Designing a minibinder against a Rhodococcus pentapeptide repeat protein

The starting design was an 82-residue, four-helix minibinder that laid its third helix across a pentapeptide repeat-containing protein from an unclassified Rhodococcus (possibly one domain of that protein). All structures and binding outcomes here came from a model, not from measurement.

Target sequence: MANPPKTGSFATMIKQIQDHLAGAFQGAPPELKVDLSGAALAGLDLKNSRISGVNFTGSDLTEATFASADLSGAILRDAILTGVSFLGTNLTNAVPDCRTLRLQGAIDLPPE

Starting binder: MSEEERERDARRLRKIIKRVEERVSPEALAEYKEHIGNLRTPDQYAVELFRRIDLFAERGDVESLRIIRKAVEEVAEEAERE

Structure prediction before any mutation:
């Protein structure tokens, strides 16, 4: 019964998607309420994506691409960022700070 | 989660995306096609769906949002019958 993070569960993902759609129909600003903590996202291509506010805590983003993506407000604590370039990426209000992100493997971070 | 469960969940989420692609206008479709072929995990497919919902919402494309909602409901109901 000691199930690790619930990321990847179909029922959980469907609920999150349906909640997100409900907000969109009610005219809520685009705000991802998805919990991607612990998610398996290695190699994912998110160039030019608008993914502000997403919780990536502890996720595997090894060699994912975020060039020109909007990651404002994103939570990247403990994520594996090996091989990830943030060139042209909006990291306003993202956590943790760039020094910590560099220790997690990030390169091409914006000026501190 | 077992590899079989992960592959099953990925197939279900991919089915949602394909149904949406079959039903949205050609203009809406043209903006998303290039990434679907590289997706493998359920998490990756879910992120792609969130991106598409946000883009359609930003543009006020209510018809495409309705198409997504219907496709999600269909696949979720089918999954419960499996």

On binder helix 3, V47, F50 and I53 covered a largely hydrophobic surface including target I17, H20, L21, V34, L36 and L44, while binder T41, D43 and Q44 hydrogen-bonded to the target backbone at A40 and A42. Helix 1 leaned on target F10, and helix 4 ran from target F25 to F10. Below, residues belong to the binder unless marked as the target's, and "the incumbent" is the best design up to that point.

1. Predicted binding after A79G was on par with that of the incumbent, so the starting design stayed. The alanine methyl group on helix 4 had rested on target F10, and glycine made no lasting contact. That contact apparently contributed little.

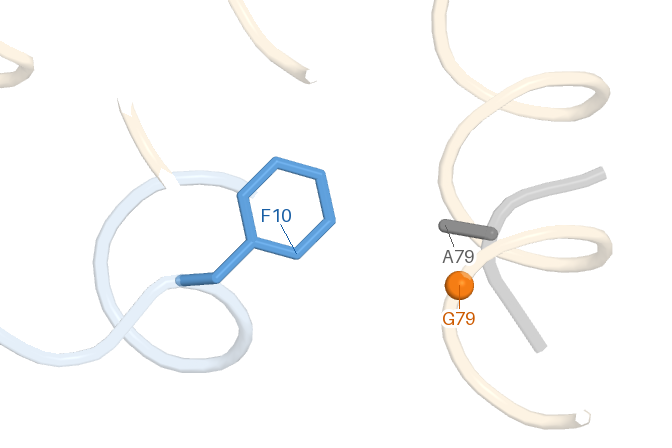
A79G beside target F10, with the old side chain in gray, the new residue in orange and the target in blue. Throughout, dashed lines are the polar contacts of just the one model drawn; the text goes by what most predictions agree on, which may be fewer bonds.

2. Per the model, V47Y, I53W and A79V together probably lowered affinity by a large margin, and they were dropped. V47 had sat against target L36 and L44, I53 against target H20 and L21, and A79 against target F10. The variant could not be placed reliably. Aromatic rings may have overcrowded the helix 3 face, but no substitution was tested alone.

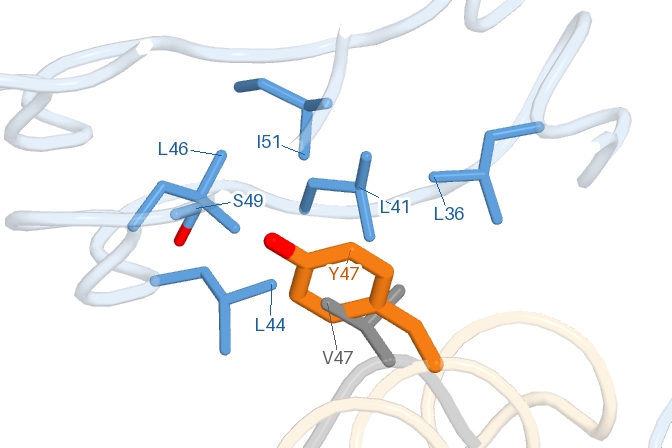
V47Y among target L36, L41, L44 and L46.

3. Swapped into the incumbent, T41L and L55W were predicted to impair binding severely, and neither was kept. T41, in the loop before helix 3, had hydrogen-bonded to the backbone of target A40, whereas L55 had no stable contact. No dependable binding geometry emerged. Leucine lacks threonine's hydroxyl, which offers one possible explanation.

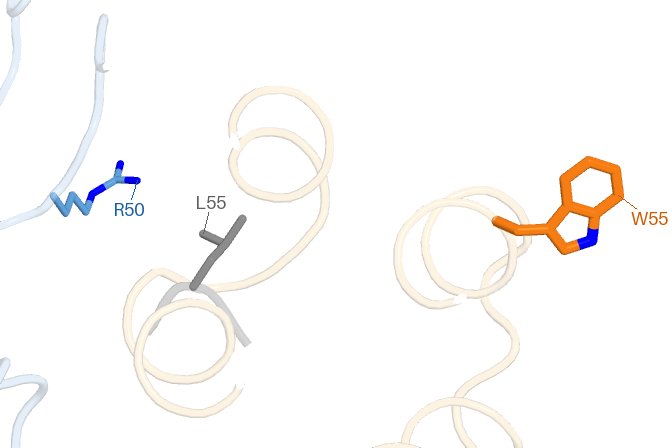
L55W near target R50, with the variant laid onto the earlier design's pose.

4. The sequence containing H35L and R51Q bound about as tightly in the model, leaving the incumbent in place. On helix 2, leucine gave up the histidine's contact with target D45. On helix 3, glutamine preserved the hydrogen bond to target S49, suggesting that position 51 could manage without a positive charge.

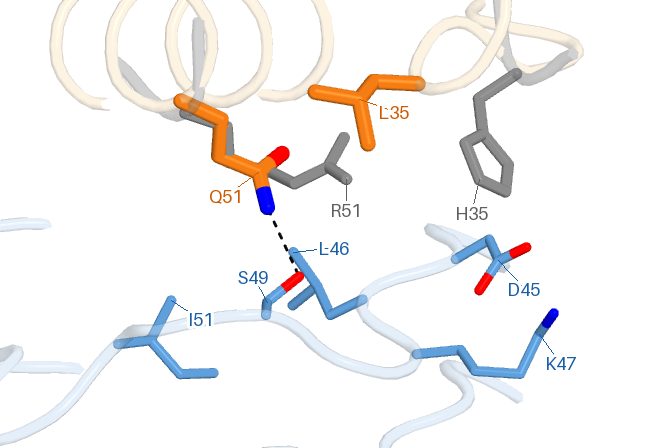
R51Q and H35L with target D45, K47 and S49.

5. Computed binding after R51E, A57V and A76Q was weaker, and the variant was discarded. E51 still hydrogen-bonded to target S49. Where the alanines had only grazed the surface, V57 met target A24, and Q76 lay against target I14 and hydrogen-bonded to target Q18. These added contacts did not explain the loss.

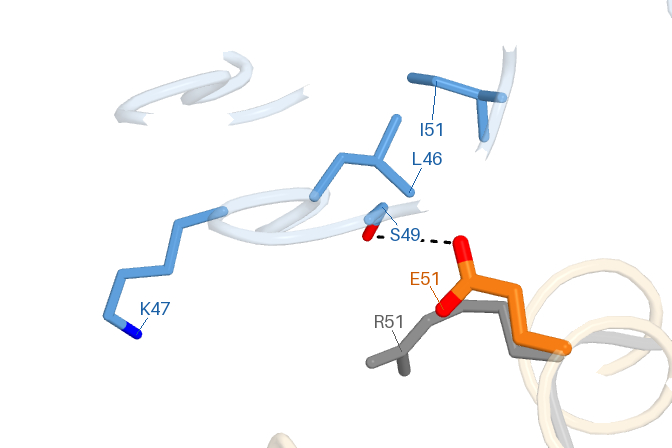
R51E with target L46, K47, S49 and I51.

6. Binding-wise, the D9Y, N38R and F50L variant was predicted to be improved, and it became the incumbent. On helix 1, tyrosine extended the aspartate's contact with target F10 to target S9 and M13. R38 formed a salt bridge with target D45, which asparagine had not engaged. L50 held on to target I17, H20 and V34 but released target Q16 and L32, while P42 left target M13. Better hydrophobic cover, charge pairing or an easier central fit could each have helped.

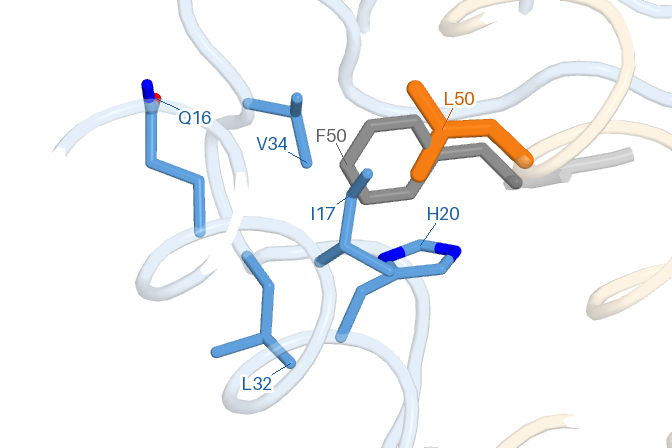
F50L among target Q16, I17, H20, L32 and V34.

7. Modelled binding after R51K and R69N roughly matched that of the incumbent, which was retained. Lysine traded the hydrogen bond to target S49 for one to the backbone of target D45, and lay along target L46, S49 and I51. N69 touched target F25 as arginine had. E34 came close to the like-charged target D45, perhaps offsetting any gain.

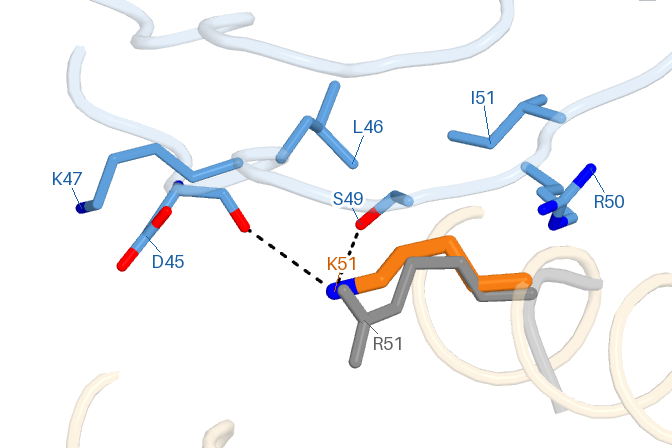
R51K with target D45, L46, S49 and I51.

8. According to the model, H35R probably boosted affinity, and it was carried forward. H35 had no persistent contact in the incumbent, but arginine reached target D45, making a salt bridge and a hydrogen bond to its backbone. As a lone substitution, it gave good evidence that a long, positive side chain suited this acidic spot.

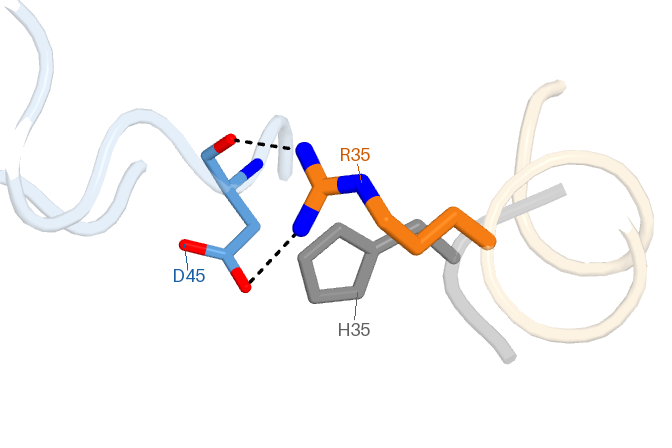
H35R beside target D45.

9. Introduced into the incumbent, D54S and K70E boosted predicted binding, and both were kept. Serine on helix 3 preserved the hydrogen bond to target H20 without the aspartate's packing against target H20 and P30. A57 and L65 settled onto target A24, and R51 onto target S49. Position 70 made no lasting contact either way. A small, neutral residue at 54 may have allowed closer seating, though an electrostatic effect of K70E could not be excluded.

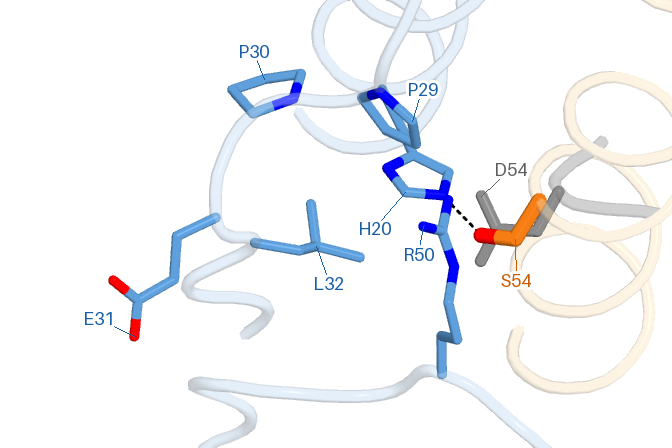
D54S with target H20, P30, E31 and R50.

10. The sequence containing Y9K, R12K and L50V was predicted to bind more loosely and was set aside. Both lysines still touched target F10, and K9 kept target M13 and hydrogen-bonded to the backbone of target G8. V50 met target H20 and L32 but lost target I17 and V34, along with its backbone hydrogen bond to target H20. Valine may have been too short, and losing the tyrosine ring may also have mattered.

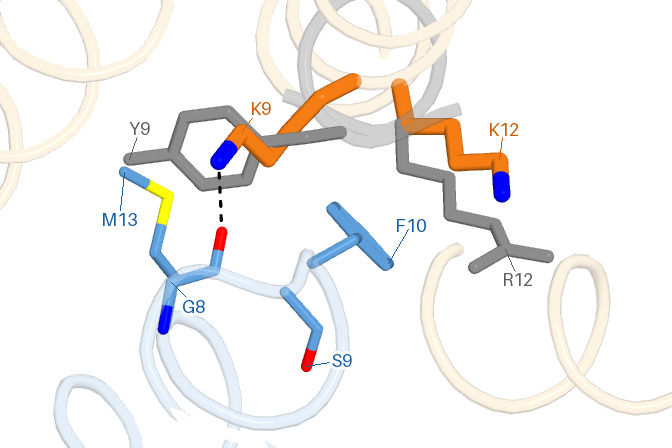
Y9K and R12K with target G8, S9, F10 and M13.

11. Expected binding after L50V, L65M and A76W was weaker, so the incumbent stood. On helix 4, M65 kept the leucine's contacts with target A24 and F25, and W76 spread over target F10, A11 and I14, where alanine had hardly reached. V50 again lost target I17 and the backbone hydrogen bond to target H20. The repetition made valine a suspect, without isolating it.

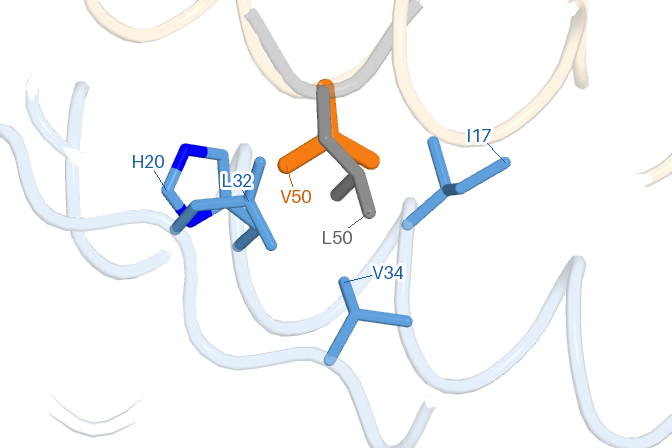
L50V among target I17, H20, L32 and V34.

12. In terms of computed binding, the Y9L and L49V variant was impaired, and it went no further. L9 retained target F10 and M13 but not target S9, and I16 slipped off target F10. V49 touched target I17 as leucine had. Reduced cover around target F10, or valine's poorer helix propensity, could have been responsible.

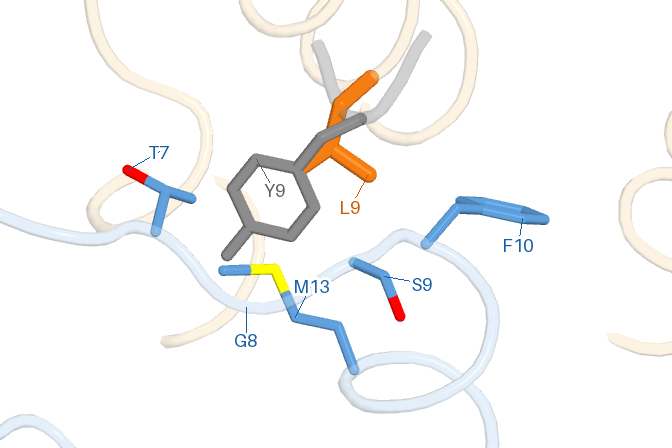
Y9L with target S9, F10 and M13.

13. Predicted binding after T41W and S54N was far worse than that of the incumbent, which stayed. Tryptophan still lay against target A40 but lost the hydrogen bond to its backbone, and R35 lost its salt bridge to target D45. N54 kept the bond to target H20 and added contacts with target P30, L32 and the R50 backbone. The lost polar anchors plausibly outweighed those additions.

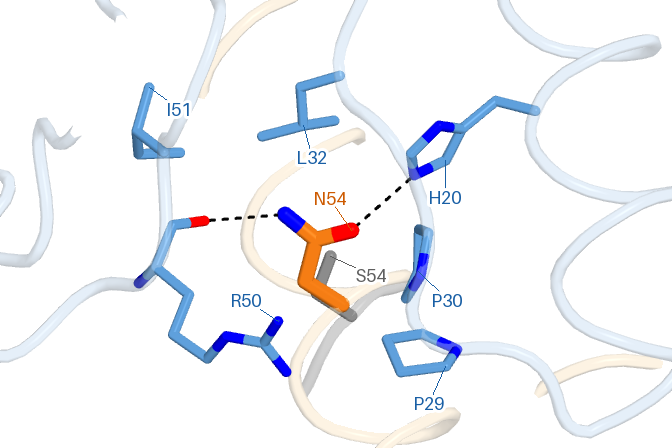
S54N with target H20, P30, L32 and R50.

14. Per the model, R12Q, L50F and R51N probably lowered affinity sharply, and they were rejected. Q12 stayed on target F10, and F50 added target M13 and Q16 to the leucine's contacts. N51 exchanged the hydrogen bond to target S49 for one to the backbone of target R50. Crowding at 50 or insufficient reach at 51 were possible causes.

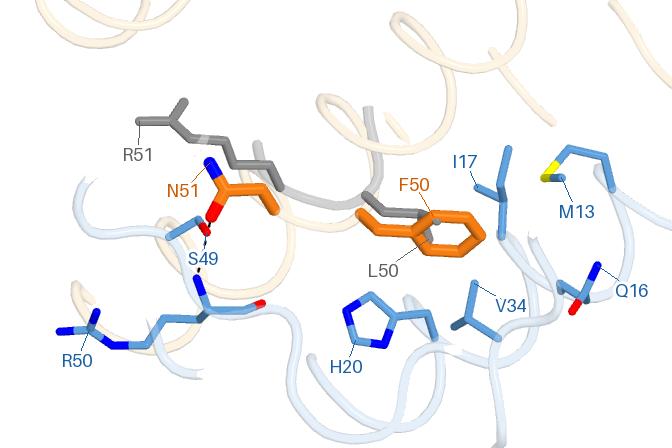
L50F and R51N with target M13, Q16, I17, H20, S49 and R50.

15. Placed in the incumbent, L13W, S54Q and V72A impaired modelled binding and were not adopted. W13 covered target F10, M13, I14 and I17, a patch leucine had only brushed. However, Q54 abandoned target H20 for target R50, and A72 scarcely reached target I14 and Q18, where valine had packed. The new helix 1 contacts seemingly did not repay those losses.

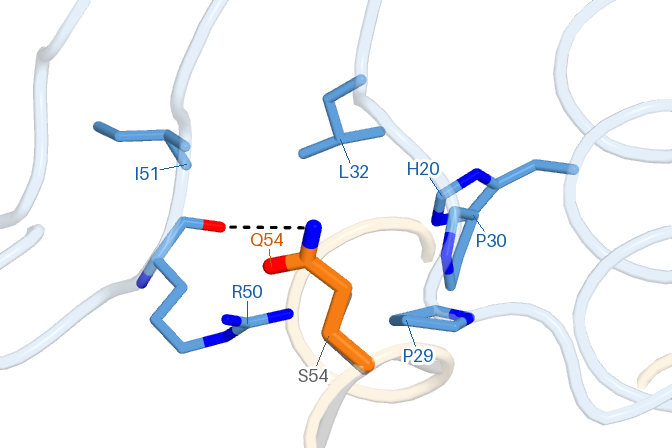
S54Q with target H20, P30 and R50.

16. The sequence containing A46L, I53V and L55H bound more tightly in the prediction and became the incumbent. Binder L46 reached beyond the alanine's contact with target M13 to target I17. V53 retained target H20 and L21, and position 55 remained off the interface. L13 gained target F10 and P42 regained target M13, though I16 and Y9 respectively lost those partners. Better hydrophobic filling at 46 was a plausible but unisolated cause.

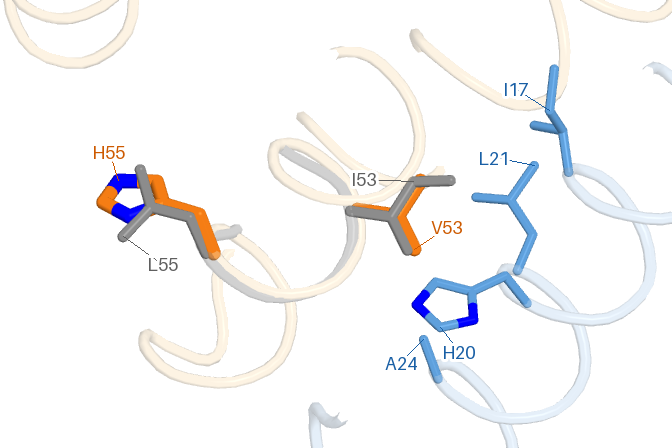
I53V and L55H with target I17, H20, L21 and A24.

17. Computed binding after R35M, L65F and E73S was much weaker, and the incumbent held. Methionine could not replace the salt bridge to target D45. F65 added target L21 to target A24 and F25, while S73 lost a marginal contact with target Q18. Y9 and L13 also came off target F10. Losing the charge pair fitted the lesson of variant 8, although the helix 1 changes may have contributed.

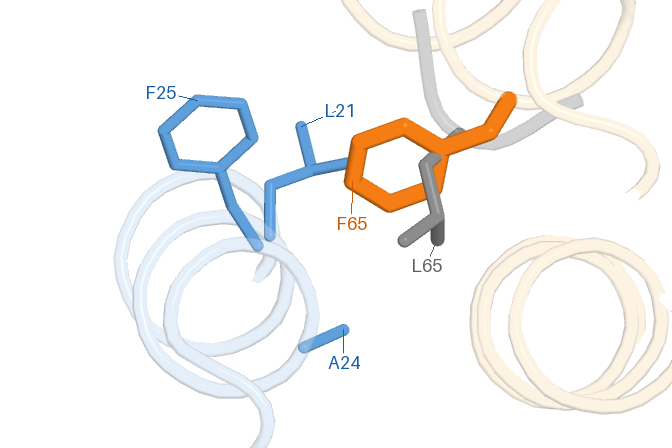
L65F with target L21, A24 and F25.

The best design overall was variant 16, carrying D9Y, H35R, N38R, A46L, F50L, I53V, D54S, L55H and K70E. It was predicted to bind far better than the start, with a confidently modelled interface.

Final binder: MSEEERERYARRLRKIIKRVEERVSPEALAEYKERIGRLRTPDQYLVELLRRVSHFAERGDVESLRIIREAVEEVAEEAERE

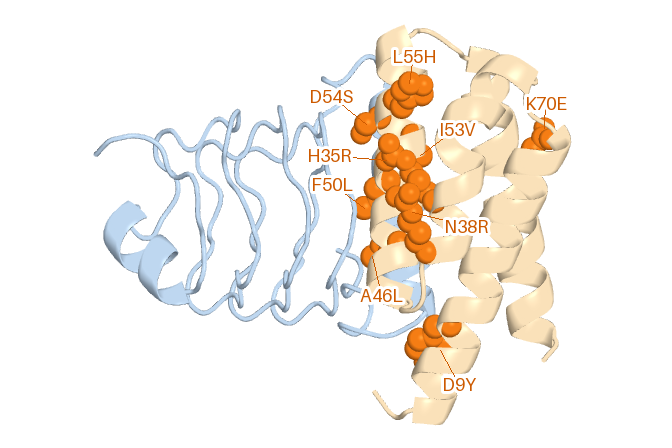
The final complex, with the target in pale blue, the binder in pale orange and side chains that differ from the start as orange spheres.

For this target, the predictions favored medium-sized aliphatic side chains along binder helix 3: L46, V47, L49, L50 and V53, set against target M13, I17, H20, L21, V34, L36 and L44. At the flanks, they favored tyrosine at 9 over target F10, with helix 4 keeping L65 on target F25 and V72 on target I14. The preferred polar anchors were arginine at 35 for target D45, threonine at 41 for the target A40 backbone, and a small serine at 54 for target H20. Of the gains, only H35R was established alone. Position 51 tolerated arginine, lysine or glutamine.

The predictions disfavored variants that put large aromatics at 47 and 53, replaced T41 with a hydrophobic residue, moved from leucine to valine or phenylalanine at 50, lengthened S54 or removed the charge of R35. Extra contacts from bulkier side chains were not, by themselves, a sign of better predicted binding.